# Fitting an antibody to a type III secretion co-chaperone

Our target is an EscE/YscE/SsaE family type III secretion system needle protein co-chaperone from Burkholderiales, or possibly one domain of it.

Target sequence: MPFKELNAQMQLVDELIPIRDKLQSLLMTNPVLNDQRYRASKVNLEKAMHSIISAADAIGYTPRQDE

Starting antibody Fv, with heavy chain (HC) and light chain (LC) each numbered sequentially: VH: QVQLVQSGSELKKPGASVKVSCKASGYTFTDYYIHWVRQAPGQGLEWMGWINTKTGKPTYADDFKGRFVFSLDTSVSTAYLQISSLKAEDTAVYYCARSDKVLKIFDYWGQGTLVTVSS VL: DIVMTQSPLSLPVTPGEPASISCKSSQSVYNKRLHINYLAWYLQKPGQSPQLLIYWANMRFSGVPDRFSGSGSGTDFTLKISRVEAEDVGVYYCKQGYRGYAFGQGTKLEIK

Here is the predicted structure of the unmutated complex.
């Protein structure tokens, strides 16, 4: 794989992780998301956080146990 | 709503075989992995391994390489645990649980299946 | 293999008081690229299947009361219950998912 292509993939992963970290911080600390009235919003943001990690894992060429 | 429903309890003699089922519903079966977890009476949880529901490829923990076989029937969203040459020490509750590839958490569990092996 | 060691193994608690459970892994369970500790906590109430409480060391699973919190990174992790209630009795397990999977021995929390 060309170094230029691999570098671009790793840069994208590095850009995605801070976005997930911000979501994780909000989910942990934001009082609105800890209010039962907004449980559906909390669930949706949690799913978004999980999706970012799934995308980053797929881009990063991390070996999987079943490959 | 996600649900894993396991087959009923089994009473077996040493040397017999048993096949425990775990039927999944409420989600796309092949998007998640299925794990098997053993709990002997009065003991802790013991991870036995998992099966890739897209490929059917099992992975076994070292202590469970042998008489334990994981399999699937994706047409009915069901995973199976088969234990051959049953021993008294196989007496336990056997749980199935699901996980996705990257989160590595067991968010839903079956109700457990008691397998009793007694002379 | 990664060995998970919990302490204490038995934890009698007065209702309304805090509780703390330690879990140590023999190797790091932290993914530096993804910023994830593959460490989860489960509760098994008497006669029930285990249920997920905390994932990624500190993320509270949906529906888990906020009196449960997780902390730690790498090899040292802690589960805290700020005010123990009667419904919290059961056995608590940590589990790593970094390399294969492994549970700790369990910590039995009971009301004294």
């Amino acid at each position: 794989m060309p170094f230029k292509e691999l570098n671009a993939q790793m840069q994208l992963v590095d850009e995605l992780i801070p976005i997930r970290d911000k979501l994780q911080s909000l989910l942990m600390t934001n009082p609105v998301l800890n209010d039962q009235r907004y449980r559906a919003s909390k669930v949706n943001l949690e799913k978004a956080m999980h999706s970012i990690i799934s995308a980053a894992d797929a881009i990063g060429y991390t070996p999987r146990q079943d490959e | 709503q996600v649900q894993l429903v396991q087959s009923g309890s089994e009473l077996k003699k040493p040397g017999a075989s048993v096949k425990v089922s775990c039927k999944a519903s409420g989600y796309t079966f092949t998007d998640y992995y299925i794990h098997w977890v053993r709990q002997a009476p009065g003991q802790g949880l013991e991870w036995m391994g998992w099966i890739n529901t897209k490929t059917g490829k099992p992975t076994y923990a070292d202590d469970f390489k042998g008489r334990f076989v994981f399999s699937l029937d994706t047409s009915v969203s069901t995973a199976y645990l088969q234990i051959s040459s049953l021993k008294a020490e196989d007496t336990a509750v056997y749980y199935c649980a699901r996980s996705d590839k990257v989160l590595k958490i067991f968010d839903y569990w079956g109700q457990g299946t008691l397998v009793t092996v007694s002379s | 293999d990664i060995v998970m060691t919990q302490s204490p193994l038995s934890l009698p608690v007065t209702p309304g008081e805090p509780a703390s459970i330690s879990c140590k892994s023999s190797q790091s369970v932290y993914n530096k690229r993804l910023h994830i500790n593959y460490l989860a906590w489960y509760l098994q109430k008497p006669g029930q299947s285990p249920q997920l409480l905390i994932y990624w060391a500190n993320m509270r699973f949906s529906g888990v009361p906020d009196r449960f919190s997780g902390s730690g990174s790498g090899t040292d992790f802690t589960l805290k219950i700020s005010r123990v209630e009667a419904e919290d009795v059961g056995v608590y397990y940590c589990k790593q998912g970094y390399r294969g999977y492994a549970f700790g021995q369990g910590t039995k929390l009971e009301i004294k």

Every structure and binding effect here is a prediction rather than a measurement, and may be mistaken.

## Step 1: HC Lys57 and LC Trp56

We begin with histidine in place of HC Lys57 and valine in place of LC Trp56. The variant's predicted grip on the target loosens sharply, so the starting design remains the incumbent, our best so far.

Lys57 only grazes the target's Asp66, whereas Trp56, in CDR-L2, rests against its helical residues Met49, His50 and Ile53. The variant has no reliable pose to inspect. Losing the broad ring is the likelier cause, though the two substitutions are not tested apart.

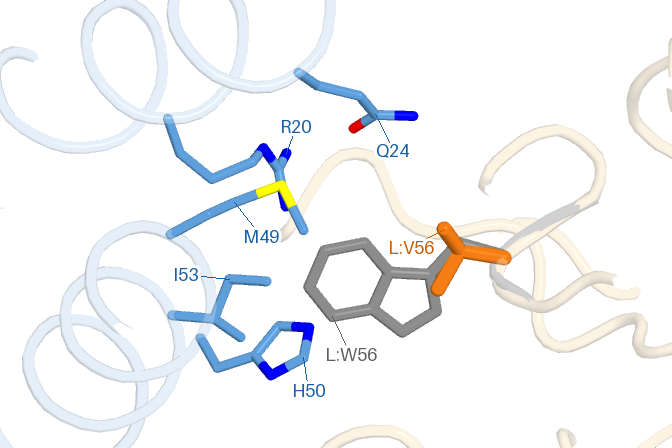
Valine (orange) in place of LC Trp56 (gray), with target residues in blue, including Met49, His50 and Ile53. Each close-up shows one of several predicted models, with close polar atoms joined by dashes; the text counts only contacts that most of the models share.

## Step 2: LC Arg60 and Arg99

With alanine in place of LC Arg60 and aspartate in place of LC Arg99, the binder is predicted to grip about the same. The incumbent stays.

Arg60 sits near the target's Lys42, positive against positive. Alanine removes that pairing and just brushes target Glu46, with no evident benefit. Position 99 makes no lasting contact with either charge.

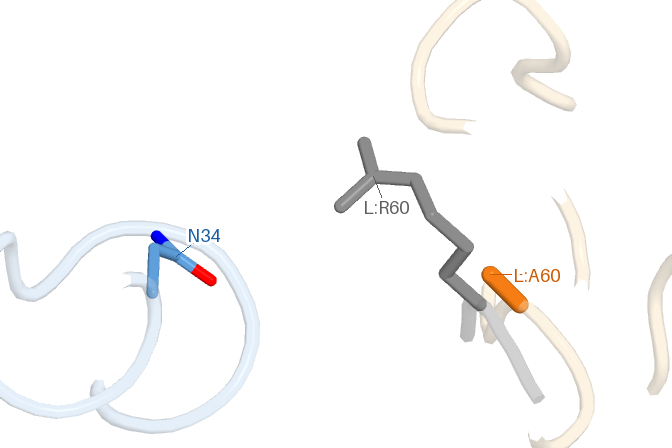
Alanine in place of LC Arg60, shown with target Asn34.

## Step 3: HC Val102 and Lys104

When we put alanine in place of HC Val102 and arginine in place of HC Lys104, both in CDR-H3, modelled binding strengthens. Both substitutions are carried forward.

Alanine keeps valine's contacts with target Ile53, Ser54 and Asp57, so a methyl group seems sufficient there. Lys104 has no stable partner, but arginine hydrogen-bonds to the backbone of target Pro63 and lies against Gln65, which also gains a bond from the LC Gly100 backbone. Reaching this target loop may help, but we cannot divide the credit.

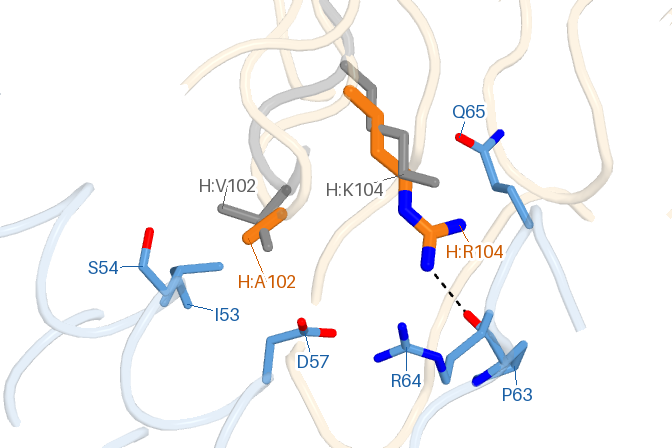
Alanine in place of HC Val102 and arginine in place of HC Lys104, with target Ile53, Ser54, Asp57, Pro63 and Gln65.

## Step 4: HC Leu103

The predicted affinity conferred by isoleucine in place of HC Leu103 exceeds the incumbent's, and we keep it.

Both side chains sit against target His50 and Ile53, so the contacts do not explain the gain. Isoleucine branches closer to the backbone and perhaps fits this helix surface more snugly.

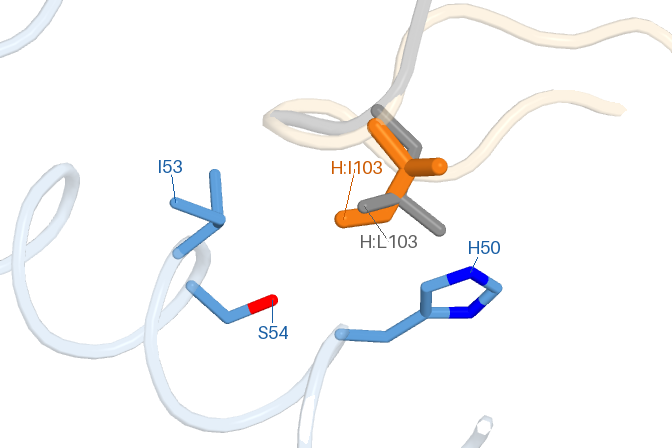
Isoleucine in place of HC Leu103, beside target His50, Ile53 and Ser54.

## Step 5: LC Gly100 and Tyr101

If the binder takes arginine in place of LC Gly100 and leucine in place of LC Tyr101, its complex is expected to form about as readily. We keep neither.

In CDR-L3, position 100 still bonds to target Gln65 through its backbone, now reaching that residue's backbone too, while leucine gives up most of tyrosine's packing there. Elsewhere, LC Arg33 gains a bond to the target's Met10 backbone, and HC Lys101 stops packing against target Asp57. Gains and losses may cancel.

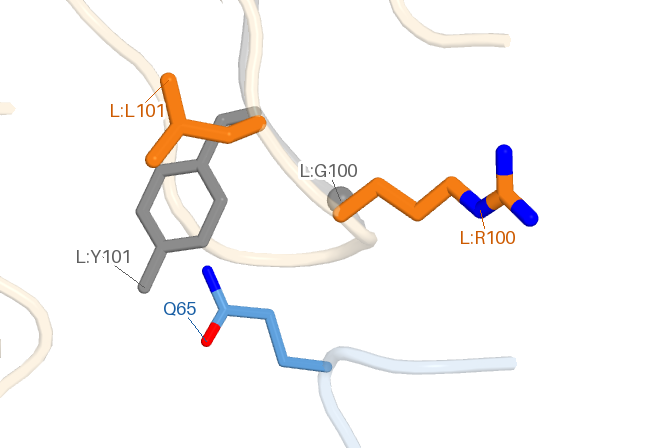
Arginine in place of LC Gly100 and leucine in place of LC Tyr101, with target Gln65.

## Step 6: LC His35

With asparagine in place of LC His35, the modelled grip neither tightens nor loosens appreciably, and the incumbent stands.

This CDR-L1 histidine lies against target Ile17 and Asp21 and hydrogen-bonds to the aspartate. The smaller asparagine only skims them and Arg20. Among other shifts, LC Ser62 trades a bond with target Arg39 for one with Glu46. Histidine's contacts look useful on inspection, yet appear dispensable.

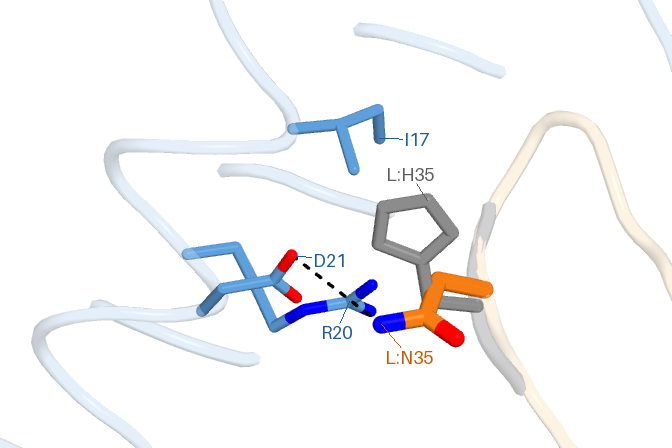
Asparagine in place of LC His35, near target Ile17, Arg20 and Asp21.

## Step 7: HC Ile105 and LC Arg33

With methionine in place of HC Ile105 and lysine in place of LC Arg33, the binder is predicted to grip better. This becomes the incumbent.

Ile105 has no steady contact, but the longer methionine reaches target His50. Arg33 leans on target Tyr61, whereas lysine packs against Val13 and Asp57 and hydrogen-bonds to the backbones of Ala56, Asp57 and Ile59. A helix ends there, and its exposed carbonyls suit an ammonium group.

LC Leu34 also settles against target Ala56 and Asp57, while HC Arg104 loses its bond to target Pro63. Either substitution, or both, could supply the gain.

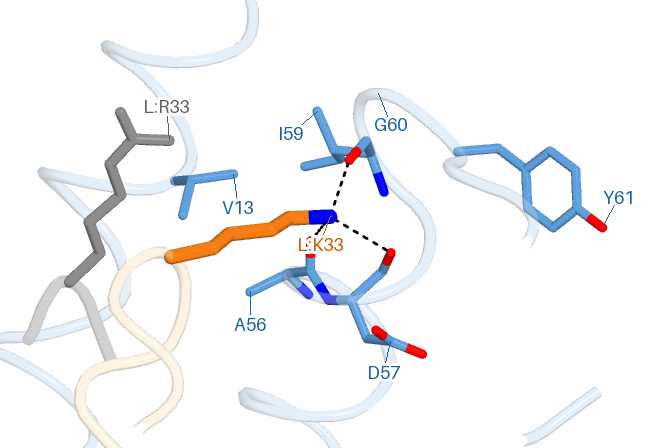
Lysine in place of LC Arg33, with target Val13, Ala56, Asp57 and Ile59.

## Step 8: HC Lys101

When we put methionine in place of HC Lys101, binding is predicted to weaken. The lysine stays.

It forms a salt bridge with target Asp57, which neutral methionine cannot do; methionine rests against target Arg64 instead. LC Lys33 also loses its bonds to the target's Ala56 and Asp57 backbones. The salt bridge may therefore steady the neighbouring contacts too.

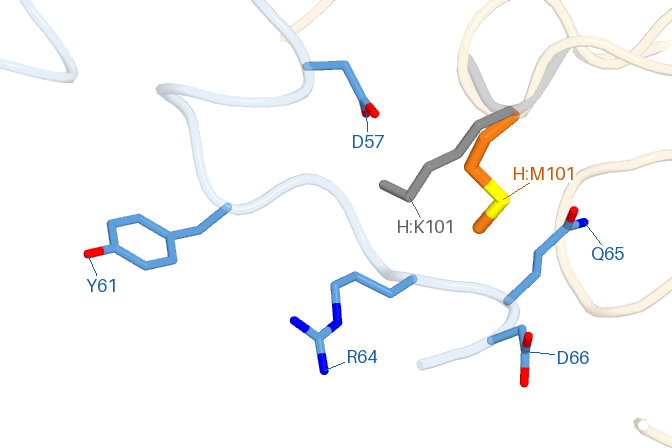
Methionine in place of HC Lys101, with target Asp57 and Arg64.

## Step 9: LC Tyr98 and Arg99

The computed affinity with phenylalanine in place of LC Tyr98 and aspartate in place of LC Arg99 roughly equals the incumbent's, so we move on without them.

Neither position holds the target, before or after, which probably explains why a lost hydroxyl and a reversed charge matter so little.

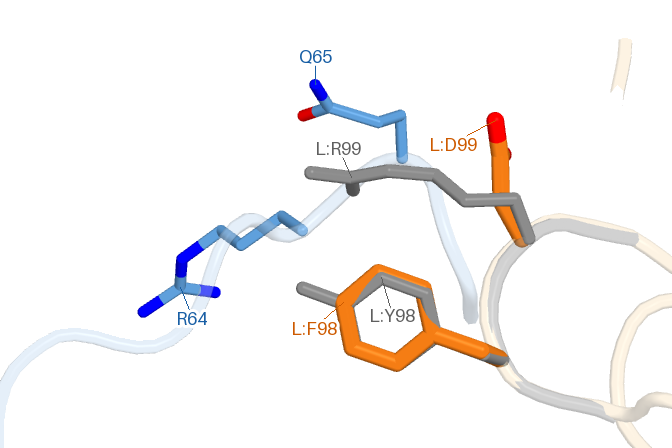
Phenylalanine in place of LC Tyr98 and aspartate in place of LC Arg99, with target Arg64 and Gln65.

## Step 10: LC Tyr55

If the binder takes isoleucine in place of LC Tyr55, its complex is expected to form far less readily. We retain tyrosine.

This framework residue hydrogen-bonds to target Glu46 and His50 and packs against the histidine. Isoleucine, shorter and nonpolar, scarcely reaches His50. The HC Lys101 salt bridge and some LC Lys33 backbone bonds disappear too, suggesting that tyrosine helps position the wider interface.

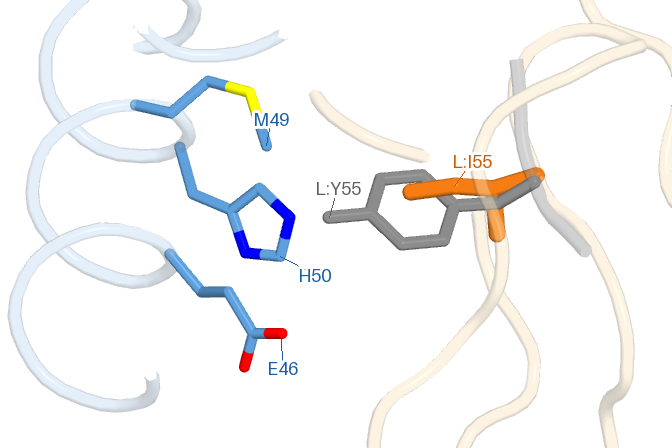
Isoleucine in place of LC Tyr55, with target Glu46, Met49 and His50.

## Step 11: LC Arg60 and Tyr98

With valine in place of LC Arg60 and tryptophan in place of LC Tyr98, the predicted grip neither tightens nor loosens noticeably. The incumbent holds.

Arg60 by now bonds to the target's Met28 backbone; valine gives that up and just grazes Glu46. Position 98 gains a bond from its backbone to target Gln65, and LC Ser62 gains one to target Glu46. As in step 2, Arg60 looks replaceable.

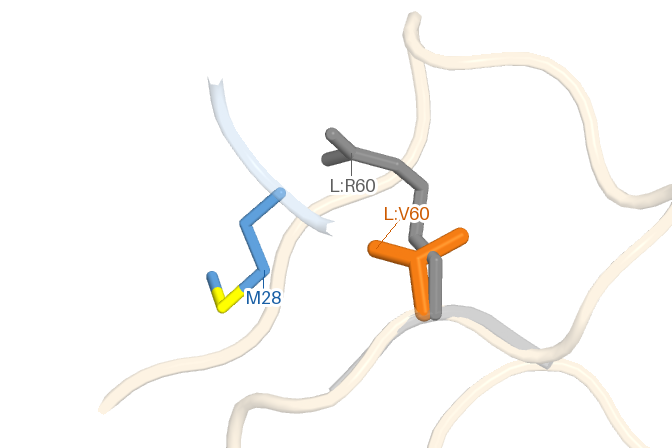
Valine in place of LC Arg60, shown with target Met28.

## Step 12: HC Ala102 and LC Trp56

With proline in place of HC Ala102 and arginine in place of LC Trp56, the binder is predicted to grip far worse. Neither is kept.

No trustworthy pose emerges. Proline could distort CDR-H3 where alanine meets target Ile53, Ser54 and Asp57. Arginine replaces the ring covering target Arg20, Met49, His50 and Ile53 with a positive charge, plausibly a poor match for that partly greasy, partly basic patch. Either could be responsible.

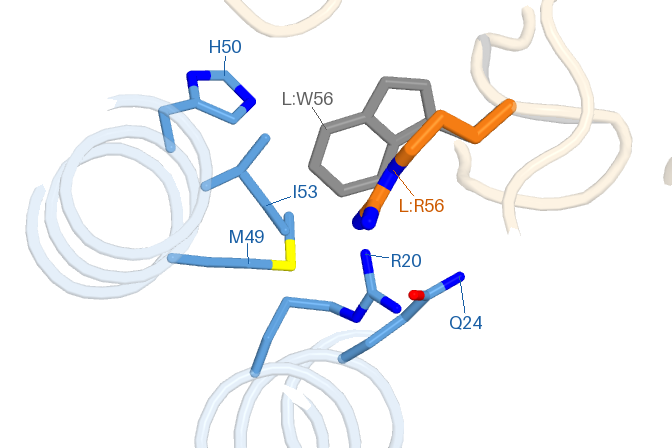
Arginine in place of LC Trp56, laid onto the earlier design's pose, with target Arg20, Met49, His50 and Ile53.

## Step 13: LC Tyr55

When we put phenylalanine in place of LC Tyr55, modelled binding weakens greatly, and tyrosine stays.

Only the hydroxyl is removed, yet the bonds to target Glu46 and His50 vanish and the ring hardly meets His50. LC Trp56 loses its packing on that histidine, and LC Lys33 its packing on target Asp57. Taken with step 10, this suggests that the site needs the hydroxyl as well as the ring's reach.

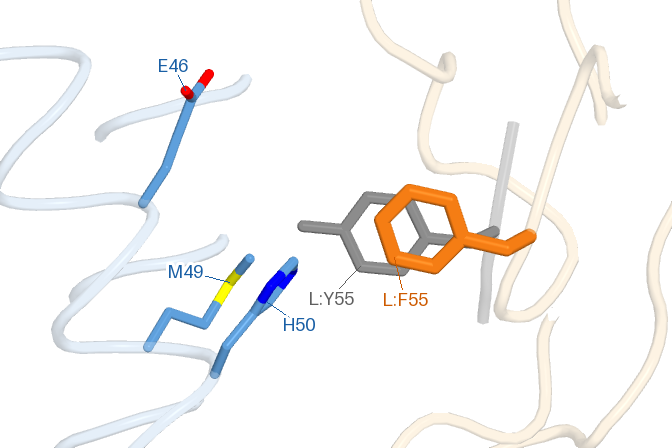
Phenylalanine in place of LC Tyr55, with target Glu46, Met49 and His50.

## Step 14: HC Lys101 and Arg104

The predicted affinity with leucine in place of HC Lys101 and histidine in place of HC Arg104 trails the incumbent's by a wide margin. Both are dropped.

Leucine forfeits the salt bridge to target Asp57 and finds no new partner. Arg104 no longer has a steady contact, and histidine merely brushes target Arg64. LC Lys33 again loses its bonds to target Ala56 and Asp57. The echo of step 8 implicates the missing lysine, although histidine may add to the cost.

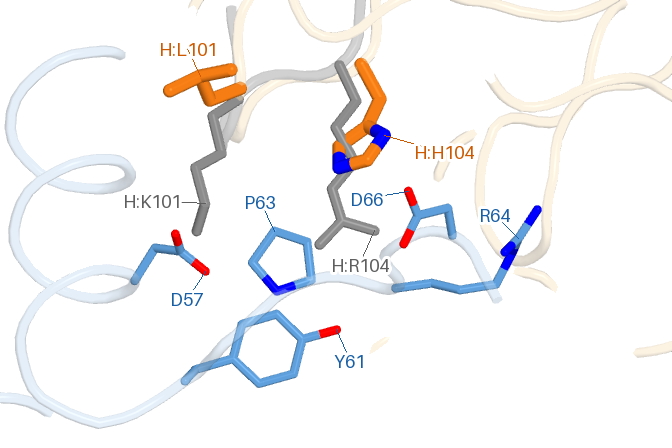
Leucine in place of HC Lys101 and histidine in place of HC Arg104, with target Asp57, Pro63 and Arg64.

## Step 15: HC Ile103 and LC Leu34

If the binder takes phenylalanine in place of HC Ile103 and arginine in place of LC Leu34, its complex is expected to form much less readily. The incumbent remains.

Without a dependable pose, we can only infer why. Phenylalanine may crowd target His50 and Ile53, where isoleucine fits. Leu34 packs against target Ala56 and Asp57 while its backbone bonds to Arg20, so an arginine there could be repelled by that target arginine.

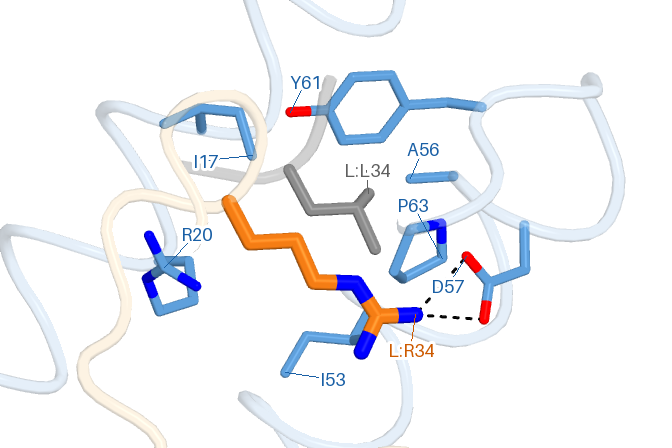
Arginine in place of LC Leu34, with target Arg20, Ala56 and Asp57.

## What this target wants

The best design comes from step 7, carrying HC Ala102, Ile103, Arg104 and Met105 together with LC Lys33. It is predicted to bind far better than the start, with a confidently modelled interface.

Final sequence: VH: QVQLVQSGSELKKPGASVKVSCKASGYTFTDYYIHWVRQAPGQGLEWMGWINTKTGKPTYADDFKGRFVFSLDTSVSTAYLQISSLKAEDTAVYYCARSDKAIRMFDYWGQGTLVTVSS VL: DIVMTQSPLSLPVTPGEPASISCKSSQSVYNKKLHINYLAWYLQKPGQSPQLLIYWANMRFSGVPDRFSGSGSGTDFTLKISRVEAEDVGVYYCKQGYRGYAFGQGTKLEIK

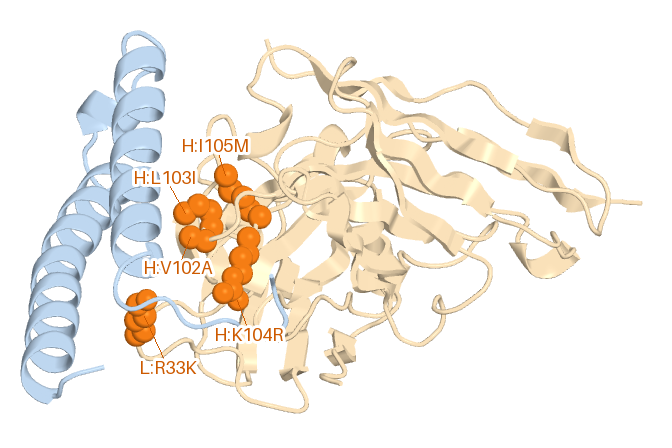
The final complex, with the target pale blue, the binder pale orange and side chains that differ from the start as orange spheres.

The predictions favor covering the target helix from Glu46 to Asp57 with nonpolar side chains, anchored by polar ones. The clearest anchors are tyrosine at LC 55, bonding to target Glu46 and His50, and lysine at HC 101, pairing with target Asp57. Between them, isoleucine is preferred to leucine at HC 103, alongside a small alanine at HC 102, methionine at HC 105 and tryptophan at LC 56. Lysine at LC 33 appears to suit the carbonyls at the helix end, with leucine beside it at LC 34. Support for those last five comes only from paired substitutions.

LC 35, 60 and 98 through 101 tolerate the changes tried, without predicted gain. The predictions argue against removing the LC Tyr55 hydroxyl or the HC Lys101 charge and, less certainly, against replacing LC Trp56 or introducing proline at HC 102, phenylalanine at HC 103 or arginine at LC 34.